Researcher: The target is a DUF2442 domain-containing protein from Alphaproteobacteria, possibly a single domain of it, and the binder is a 93-residue minibinder.

Target sequence: MIKLIRIEVCGPRALALYFSDGSHGEWSAEQILAHDTVLTRPLEREAYFRRAFIEAGALAWPNGLDFSARSLHEELARANKLKSAHAA

Starting binder: PSLEEKLQEVIEEQIYRVLAKSFKKKGISEEEAEKIVEEIAKELLKEVLKNPEMFKFFMYLLLNPIESEAVGKRSKKYVEKFLKKYGLEYLLN

Co-folded model of the target and the binder:
Amino acid sequence: MIKLIRIEVCGPRALALYFSDGSHGEWSAEQILAHDTVLTRPLEREAYFRRAFIEAGALAWPNGLDFSARSLHEELARANKLKSAHAA
Amino acid sequence: PSLEEKLQEVIEEQIYRVLAKSFKKKGISEEEAEKIVEEIAKELLKEVLKNPEMFKFFMYLLLNPIESEAVGKRSKKYVEKFLKKYGLEYLLN
């Protein structure tokens, strides 16, 4: 099962995501902010965005918004943004 | 990977989300937790493949990375009902 093992804030709407298979990549919240929902709207504030954490291997925020590590991994792979520790 | 393998991964993720706190509280290692989740997911997948409403729901999870509170509650309900059915509800505490 793919999991997040580490996250780092690397911009006002960007996180560096590190996965259990040794891969990593930079993920942007820009596309999810376009959904403009009760759960996504607070991420517009950088101070709230920085409160991201790992819950049960998933990316989460205090208001209950969360994202599957598998889905994030696939998104980064499709965008050619997923880097392997061995390829680096 | 096959559709069944993809669905099993999604099911594993949902089971792990429900049980992660309990695994930590009970001192279950990450390696053992993943084995438990994998075995439960194999059995739940069999029910998902036979139940059109469950199949549609877990297909939705596979295709849609953004979760809502309502989706999360429905996922948890399926997992908890399955655990109770198989005498595994002690894992919920």

Where do they meet?

Modeller: The target's site includes its N-terminal M1 to K3, a helical patch at I32 and H35, E55 to A58, and the stretch from P62 to S71, which holds acidic D66 and basic R70. The structures and every effect on binding are computed predictions, not measurements. Each round is compared with the parent sequence, the best design so far.

Researcher: Round 1 is E9Q+R17N. Binder E9 grazes target R70, and binder R17 forms a salt bridge with target D66. What happens?

Modeller: The pair underperforms in silico. No reliable bound arrangement emerges. Losing the salt bridge is a plausible cause, but these helix 1 mutations are not separated.

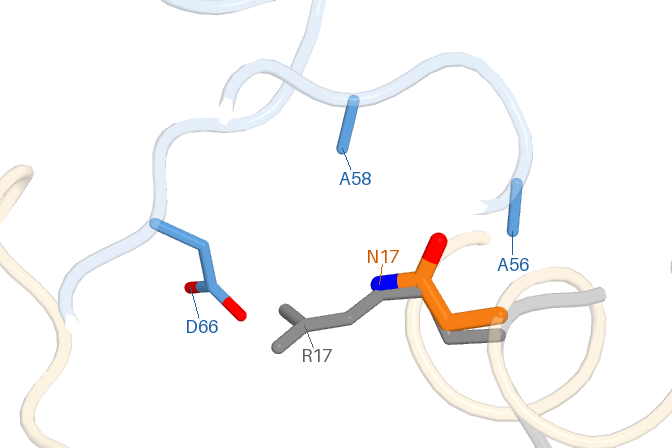
R17N near target A56, A58 and D66, with the old side chain gray, the new one orange and target residues blue. Each close-up shows one of several predicted models, with close polar atoms joined by dashes; the text goes by what most predictions agree on, which may be fewer bonds.

Researcher: What about R17L alone, replacing that same partner of target D66?

Modeller: Predicted affinity falls, and the binder's placement is again uncertain. Leucine suits a helix but cannot pair with a carboxylate, which suggests that arginine's charge and reach matter here.

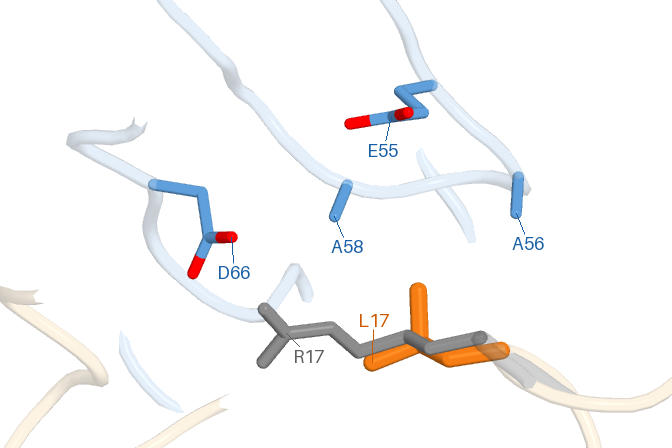
R17L with target E55, A56, A58 and D66.

Researcher: E67G changes a binder loop glutamate lying close to the like charge of target D66. How does it fare?

Modeller: It is predicted to bind better and joins the parent sequence. Binder G67 makes a backbone-to-backbone hydrogen bond with target D66, though binder E13 loses its bond to target S68. Removing the repulsion probably lets the loop settle against the target's strand.

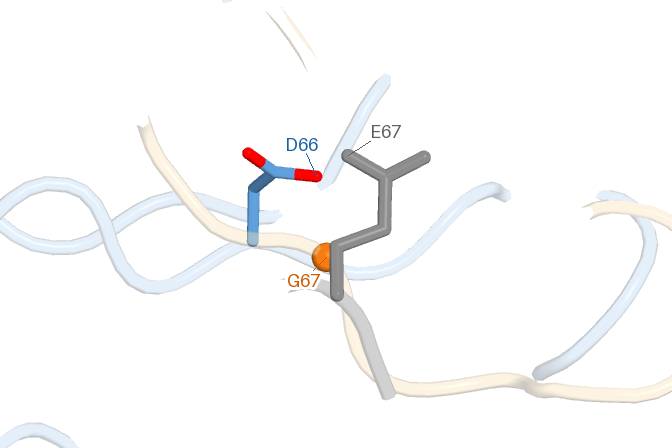
E67G beside target D66.

Researcher: Next door, binder I66 rests against target I32, H35 and F67. What does I66R do?

Modeller: It is predicted to destabilize the complex. Arginine hydrogen-bonds to target H35 and still meets F67, but gives up I32. The polar contact apparently does not repay the reduced packing, and a positive charge may suit this patch poorly.

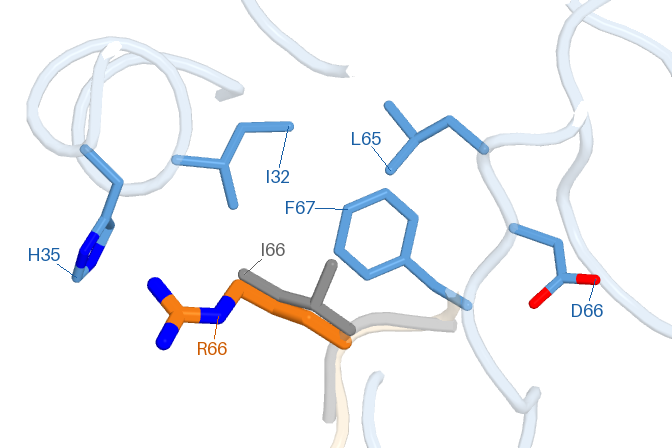
I66R among target I32, H35 and F67.

Researcher: Round 5 is E34Y+P65S. Binder E34 in helix 2 pairs with target K3, while binder P65 in the loop brushes target D66, F67, S68 and S71. What follows?

Modeller: Predicted affinity falls steeply, with no dependable placement of the binder. Tyrosine removes the charge facing the lysine, and serine may loosen a loop that proline stiffens. Either could be responsible.

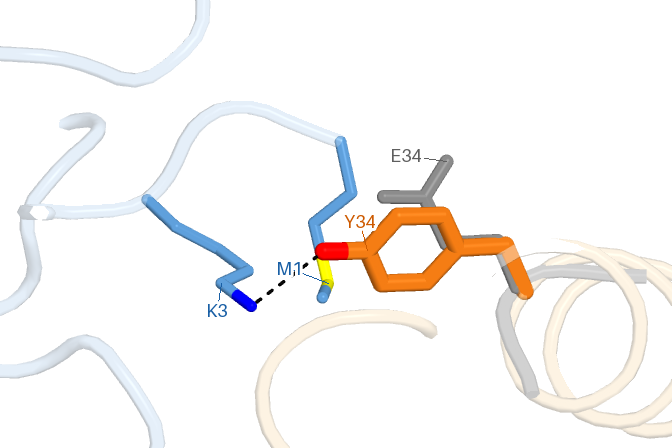
E34Y near target M1 and K3.

Researcher: And E69N, where the helix 4 glutamate only skims target G64?

Modeller: It is predicted to be tolerated, without gain, so the parent sequence stays. Asparagine lightly touches target N63 and G64, probably too little to matter. Binder E13 regains its bond to target S68, with no evident benefit.

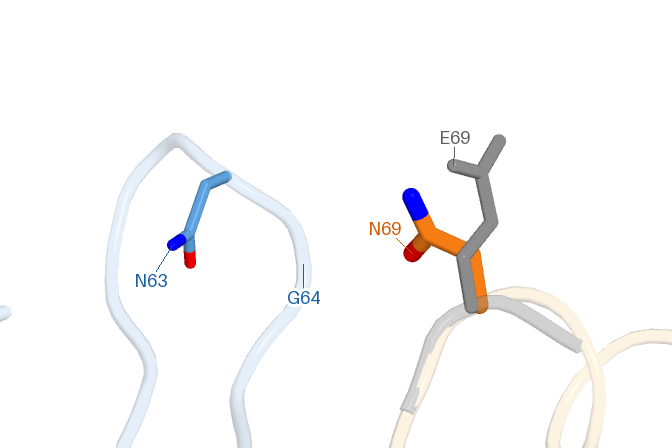
E69N beside target N63 and G64.

Researcher: P52K+S75A alters binder helices 3 and 4, at residues with no lasting target contact. Does it matter?

Modeller: Predicted binding is essentially unchanged, and neither mutation is kept. The new residues do not engage the target either, which fits that result.

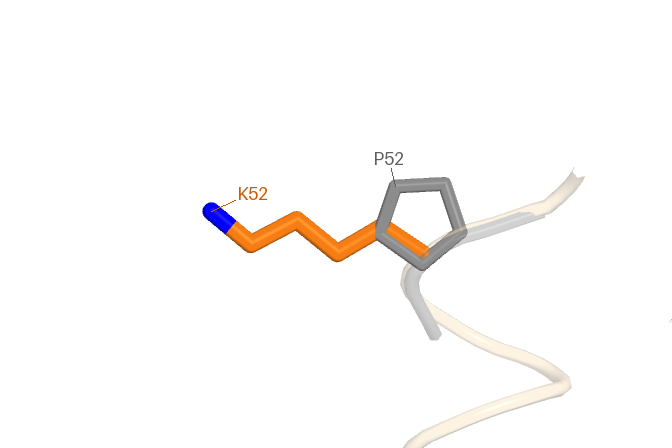
P52K, with no target residue near enough to draw.

Researcher: Round 8 is I66D+S68N, in the binder loop. The isoleucine contacts target I32, H35 and F67, and the serine grazes target L39, G64 and D66. What is the effect?

Modeller: This variant is predicted to bind worse. The asparagine now lies against target L39, but the aspartate retains only target F67. A short, charged side chain probably covers this patch poorly, although the second mutation could contribute.

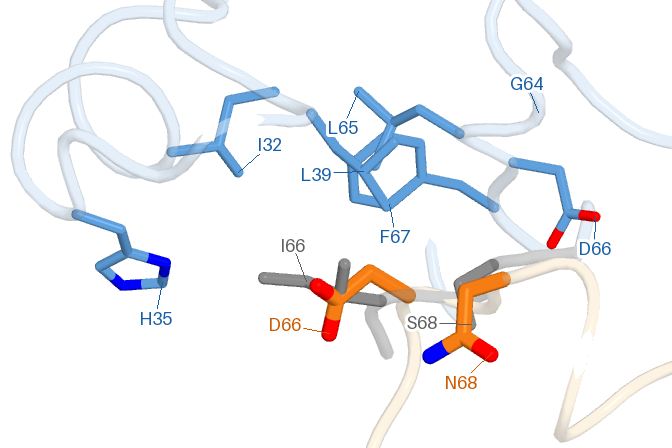
I66D+S68N with target I32, H35, L39 and F67.

Researcher: How about E9L+K56R? In the parent sequence, binder E9 leans on target R70, and binder K56 in helix 3 has no regular target partner.

Modeller: The pair outperforms the parent sequence in silico, and both mutations carry forward. Leucine only brushes target R70, and the new arginine makes no lasting contact. The contacts do not explain the gain, and neither mutation can take the credit.

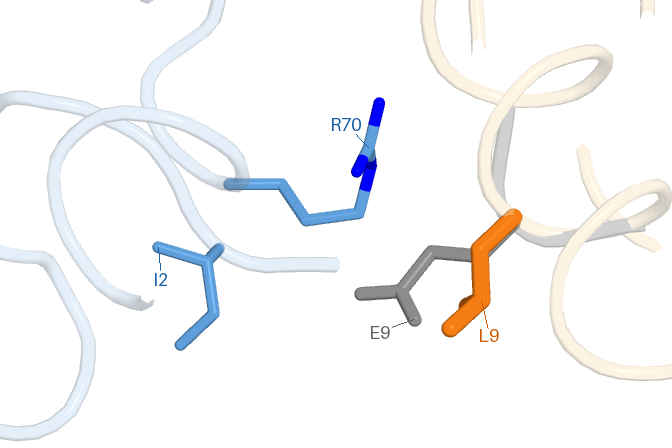
E9L near target I2 and R70.

Researcher: Round 10 is R17V+L62V. Binder R17 touches target A56 and bridges to target D66, while binder L62 in helix 3 skims target R70. What comes of it?

Modeller: It is predicted to be severely damaging, and no trustworthy complex emerges. Like asparagine and leucine at position 17, valine cannot make the salt bridge. Its branching also suits helices poorly, which could matter at either position.

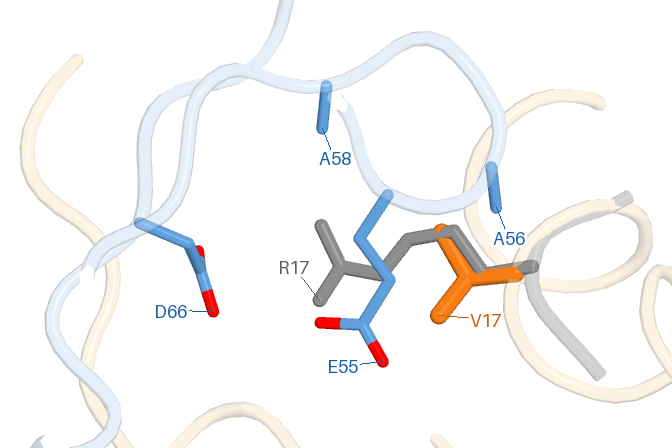
R17V with target E55, A56, A58 and D66.

Researcher: Binder G72 in helix 4 has no consistent contact with the target. What does G72R do?

Modeller: Predicted affinity rises, and the mutation is kept. Arginine lies along target D66, forms a salt bridge with it, and hydrogen-bonds to the backbone of target G64. Binder E13 also gains bonds to target S68 and the R70 backbone. A long cation seems to reach polar groups that glycine leaves unused.

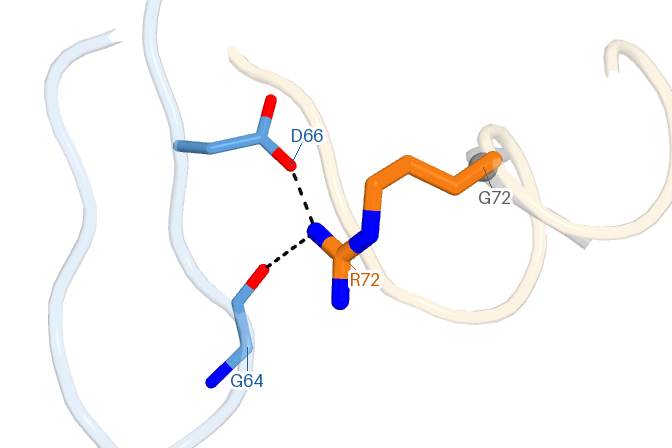
G72R beside target G64 and D66.

Researcher: And G67Y, at the loop glycine whose backbone bonds to that of target D66?

Modeller: It underperforms by a wide margin in silico. The backbone bond survives and tyrosine contacts target D66 and S68, but binder I66 loses its packing against target H35. The ring may displace the loop, so that added contact comes at the cost of fit.

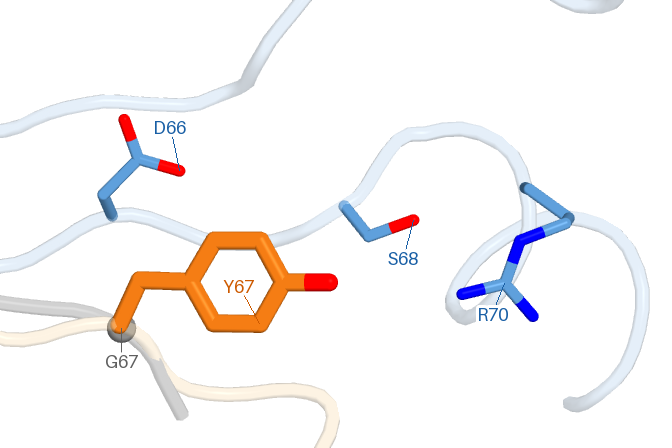
G67Y with target D66, S68 and R70.

Researcher: Round 13 is Q8E+E69R. Binder Q8 in helix 1 has no lasting target contact, and binder E69 just reaches target G64. How does it compare?

Modeller: It is predicted to stabilize the complex, and both mutations enter the parent sequence. Binder R69 hydrogen-bonds to the backbones of target P62 and N63 and rests against target N63 and G64, while binder E8 stays unengaged. Arginine's reach toward backbone carbonyls, which asparagine lacks, is the likelier explanation, but it is not isolated from Q8E.

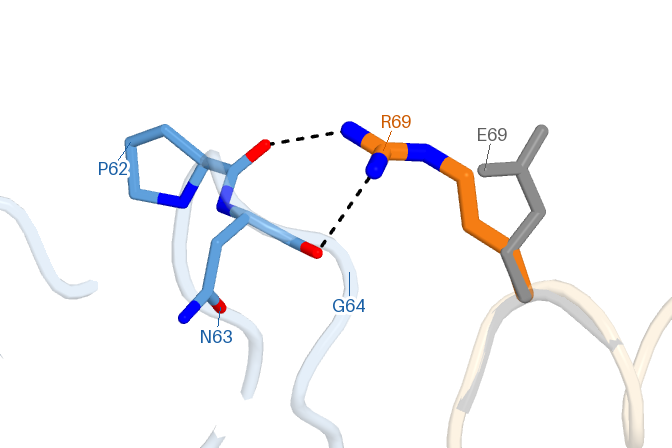
E69R alongside target P62, N63 and G64.

Researcher: Binder E13 in helix 1 hydrogen-bonds to target S68 and holds target R70 through packing, a salt bridge and a bond to its backbone. What about E13W?

Modeller: It is predicted to bind far worse. Tryptophan lies against target A56, A58 and S68, while binder R17 and A20 lose contact with target A56. Binder L9 gains packing with target R70, as does binder E34 with target M1. These contacts probably cannot replace the glutamate's polar network, and the ring may crowd its neighbours.

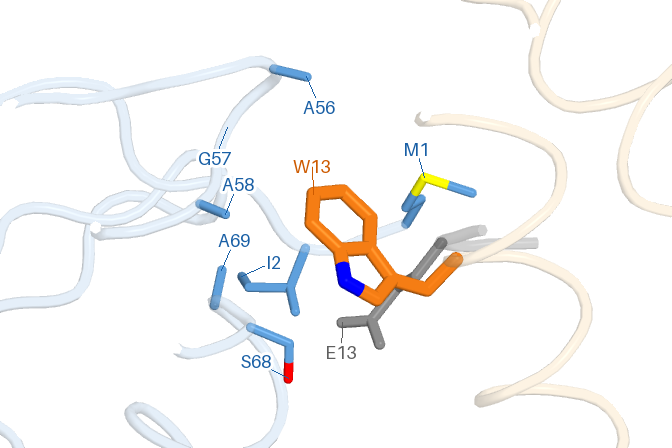
E13W among target M1, A56, A58 and S68.

Researcher: V79L+K81S changes helix 4 residues that make no persistent target contact. Any effect?

Modeller: The pair is predicted to be damaging. Neither new residue engages the target. Binder R69 trades its bond to the target N63 backbone for a backbone-to-backbone bond with target G64, and binder R17 gains contact with target A58. Helix 4 may shift, but the cause is unclear.

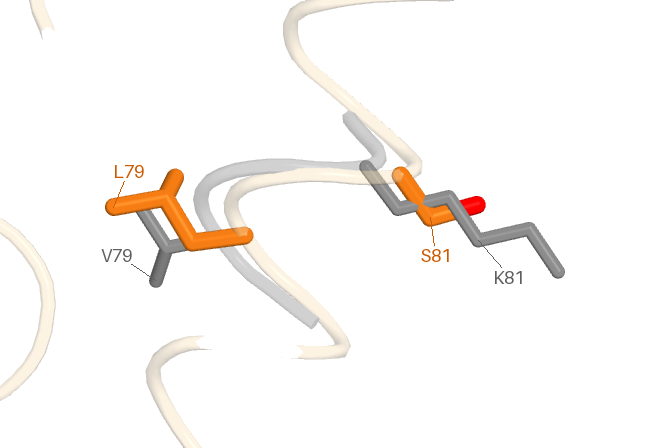
V79L+K81S, with no target residue close enough to show.

Researcher: What does I66E do, given the isoleucine's contacts with target I32, H35 and F67?

Modeller: Predicted affinity holds about level, and the parent sequence keeps isoleucine. Glutamate hydrogen-bonds to target H35 and lies against target L65 and F67, while binder L9 gains contact with target R70. Being longer than aspartate, glutamate may combine enough packing with a polar bond to break even.

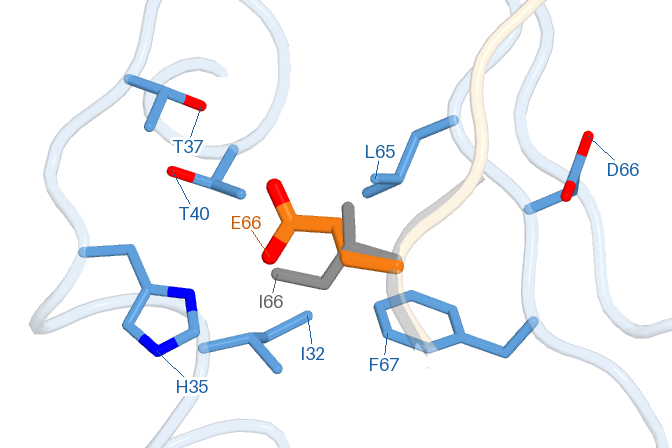
I66E with target I32, H35, L65 and F67.

Researcher: And I66E+G67E, replacing both that isoleucine and the glycine bonded to the target D66 backbone?

Modeller: Together they are predicted to destabilize the complex greatly. Binder E66 makes the same contacts as it does alone. Binder E67 keeps the backbone bond but puts negative charge beside target D66, and binder R69 loses its bond to target P62. Since I66E alone is neutral, the loss points to G67E in this setting, probably through repulsion and crowding.

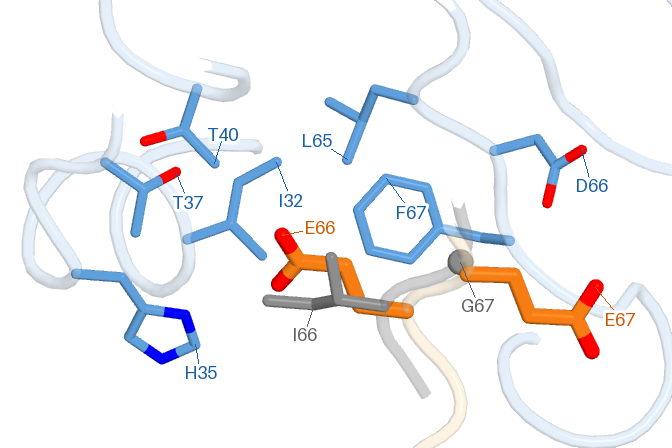
I66E+G67E near target H35, L65, D66 and F67.

Researcher: Which design comes out best overall?

Modeller: The one from round 13, carrying Q8E+E9L+K56R+E67G+E69R+G72R. It is predicted to bind far better than the start, with a confidently modelled interface.

Final binder: PSLEEKLELVIEEQIYRVLAKSFKKKGISEEEAEKIVEEIAKELLKEVLKNPEMFRFFMYLLLNPIGSRAVRKRSKKYVEKFLKKYGLEYLLN

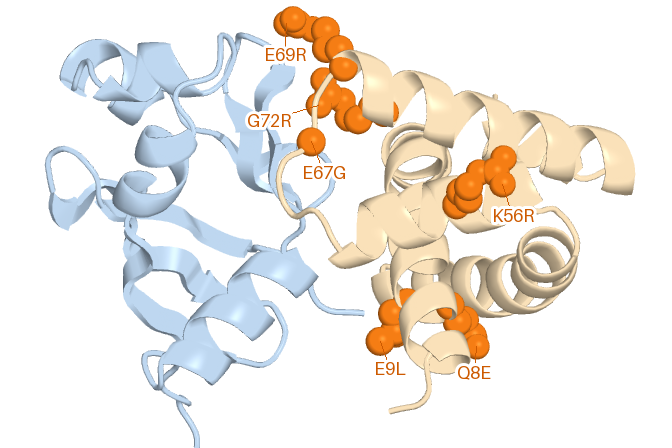
The final complex, with the target pale blue, the binder pale orange and side chains that differ from the start as orange spheres.

Researcher: So what does this target want from a binder?

Modeller: The predictions favor long, positive side chains around target D66 and the loop before it: binder R17 and R72 for salt bridges, and probably R69 for bonds to the target backbone. They favor glutamate at binder position 13, facing target S68 and R70, and glycine at 67, where the backbones meet. Binder position 66 does best covering the patch around target H35 and F67, with isoleucine or equally glutamate.

The modelled interface also retains binder E30 and E34 against target K3, and binder Y16 and A20 against target A56, though none is tested alone. The predictions argue against removing the charge at binder 13 or 17, placing bulk or acid at 67, and using arginine, or possibly aspartate, at 66.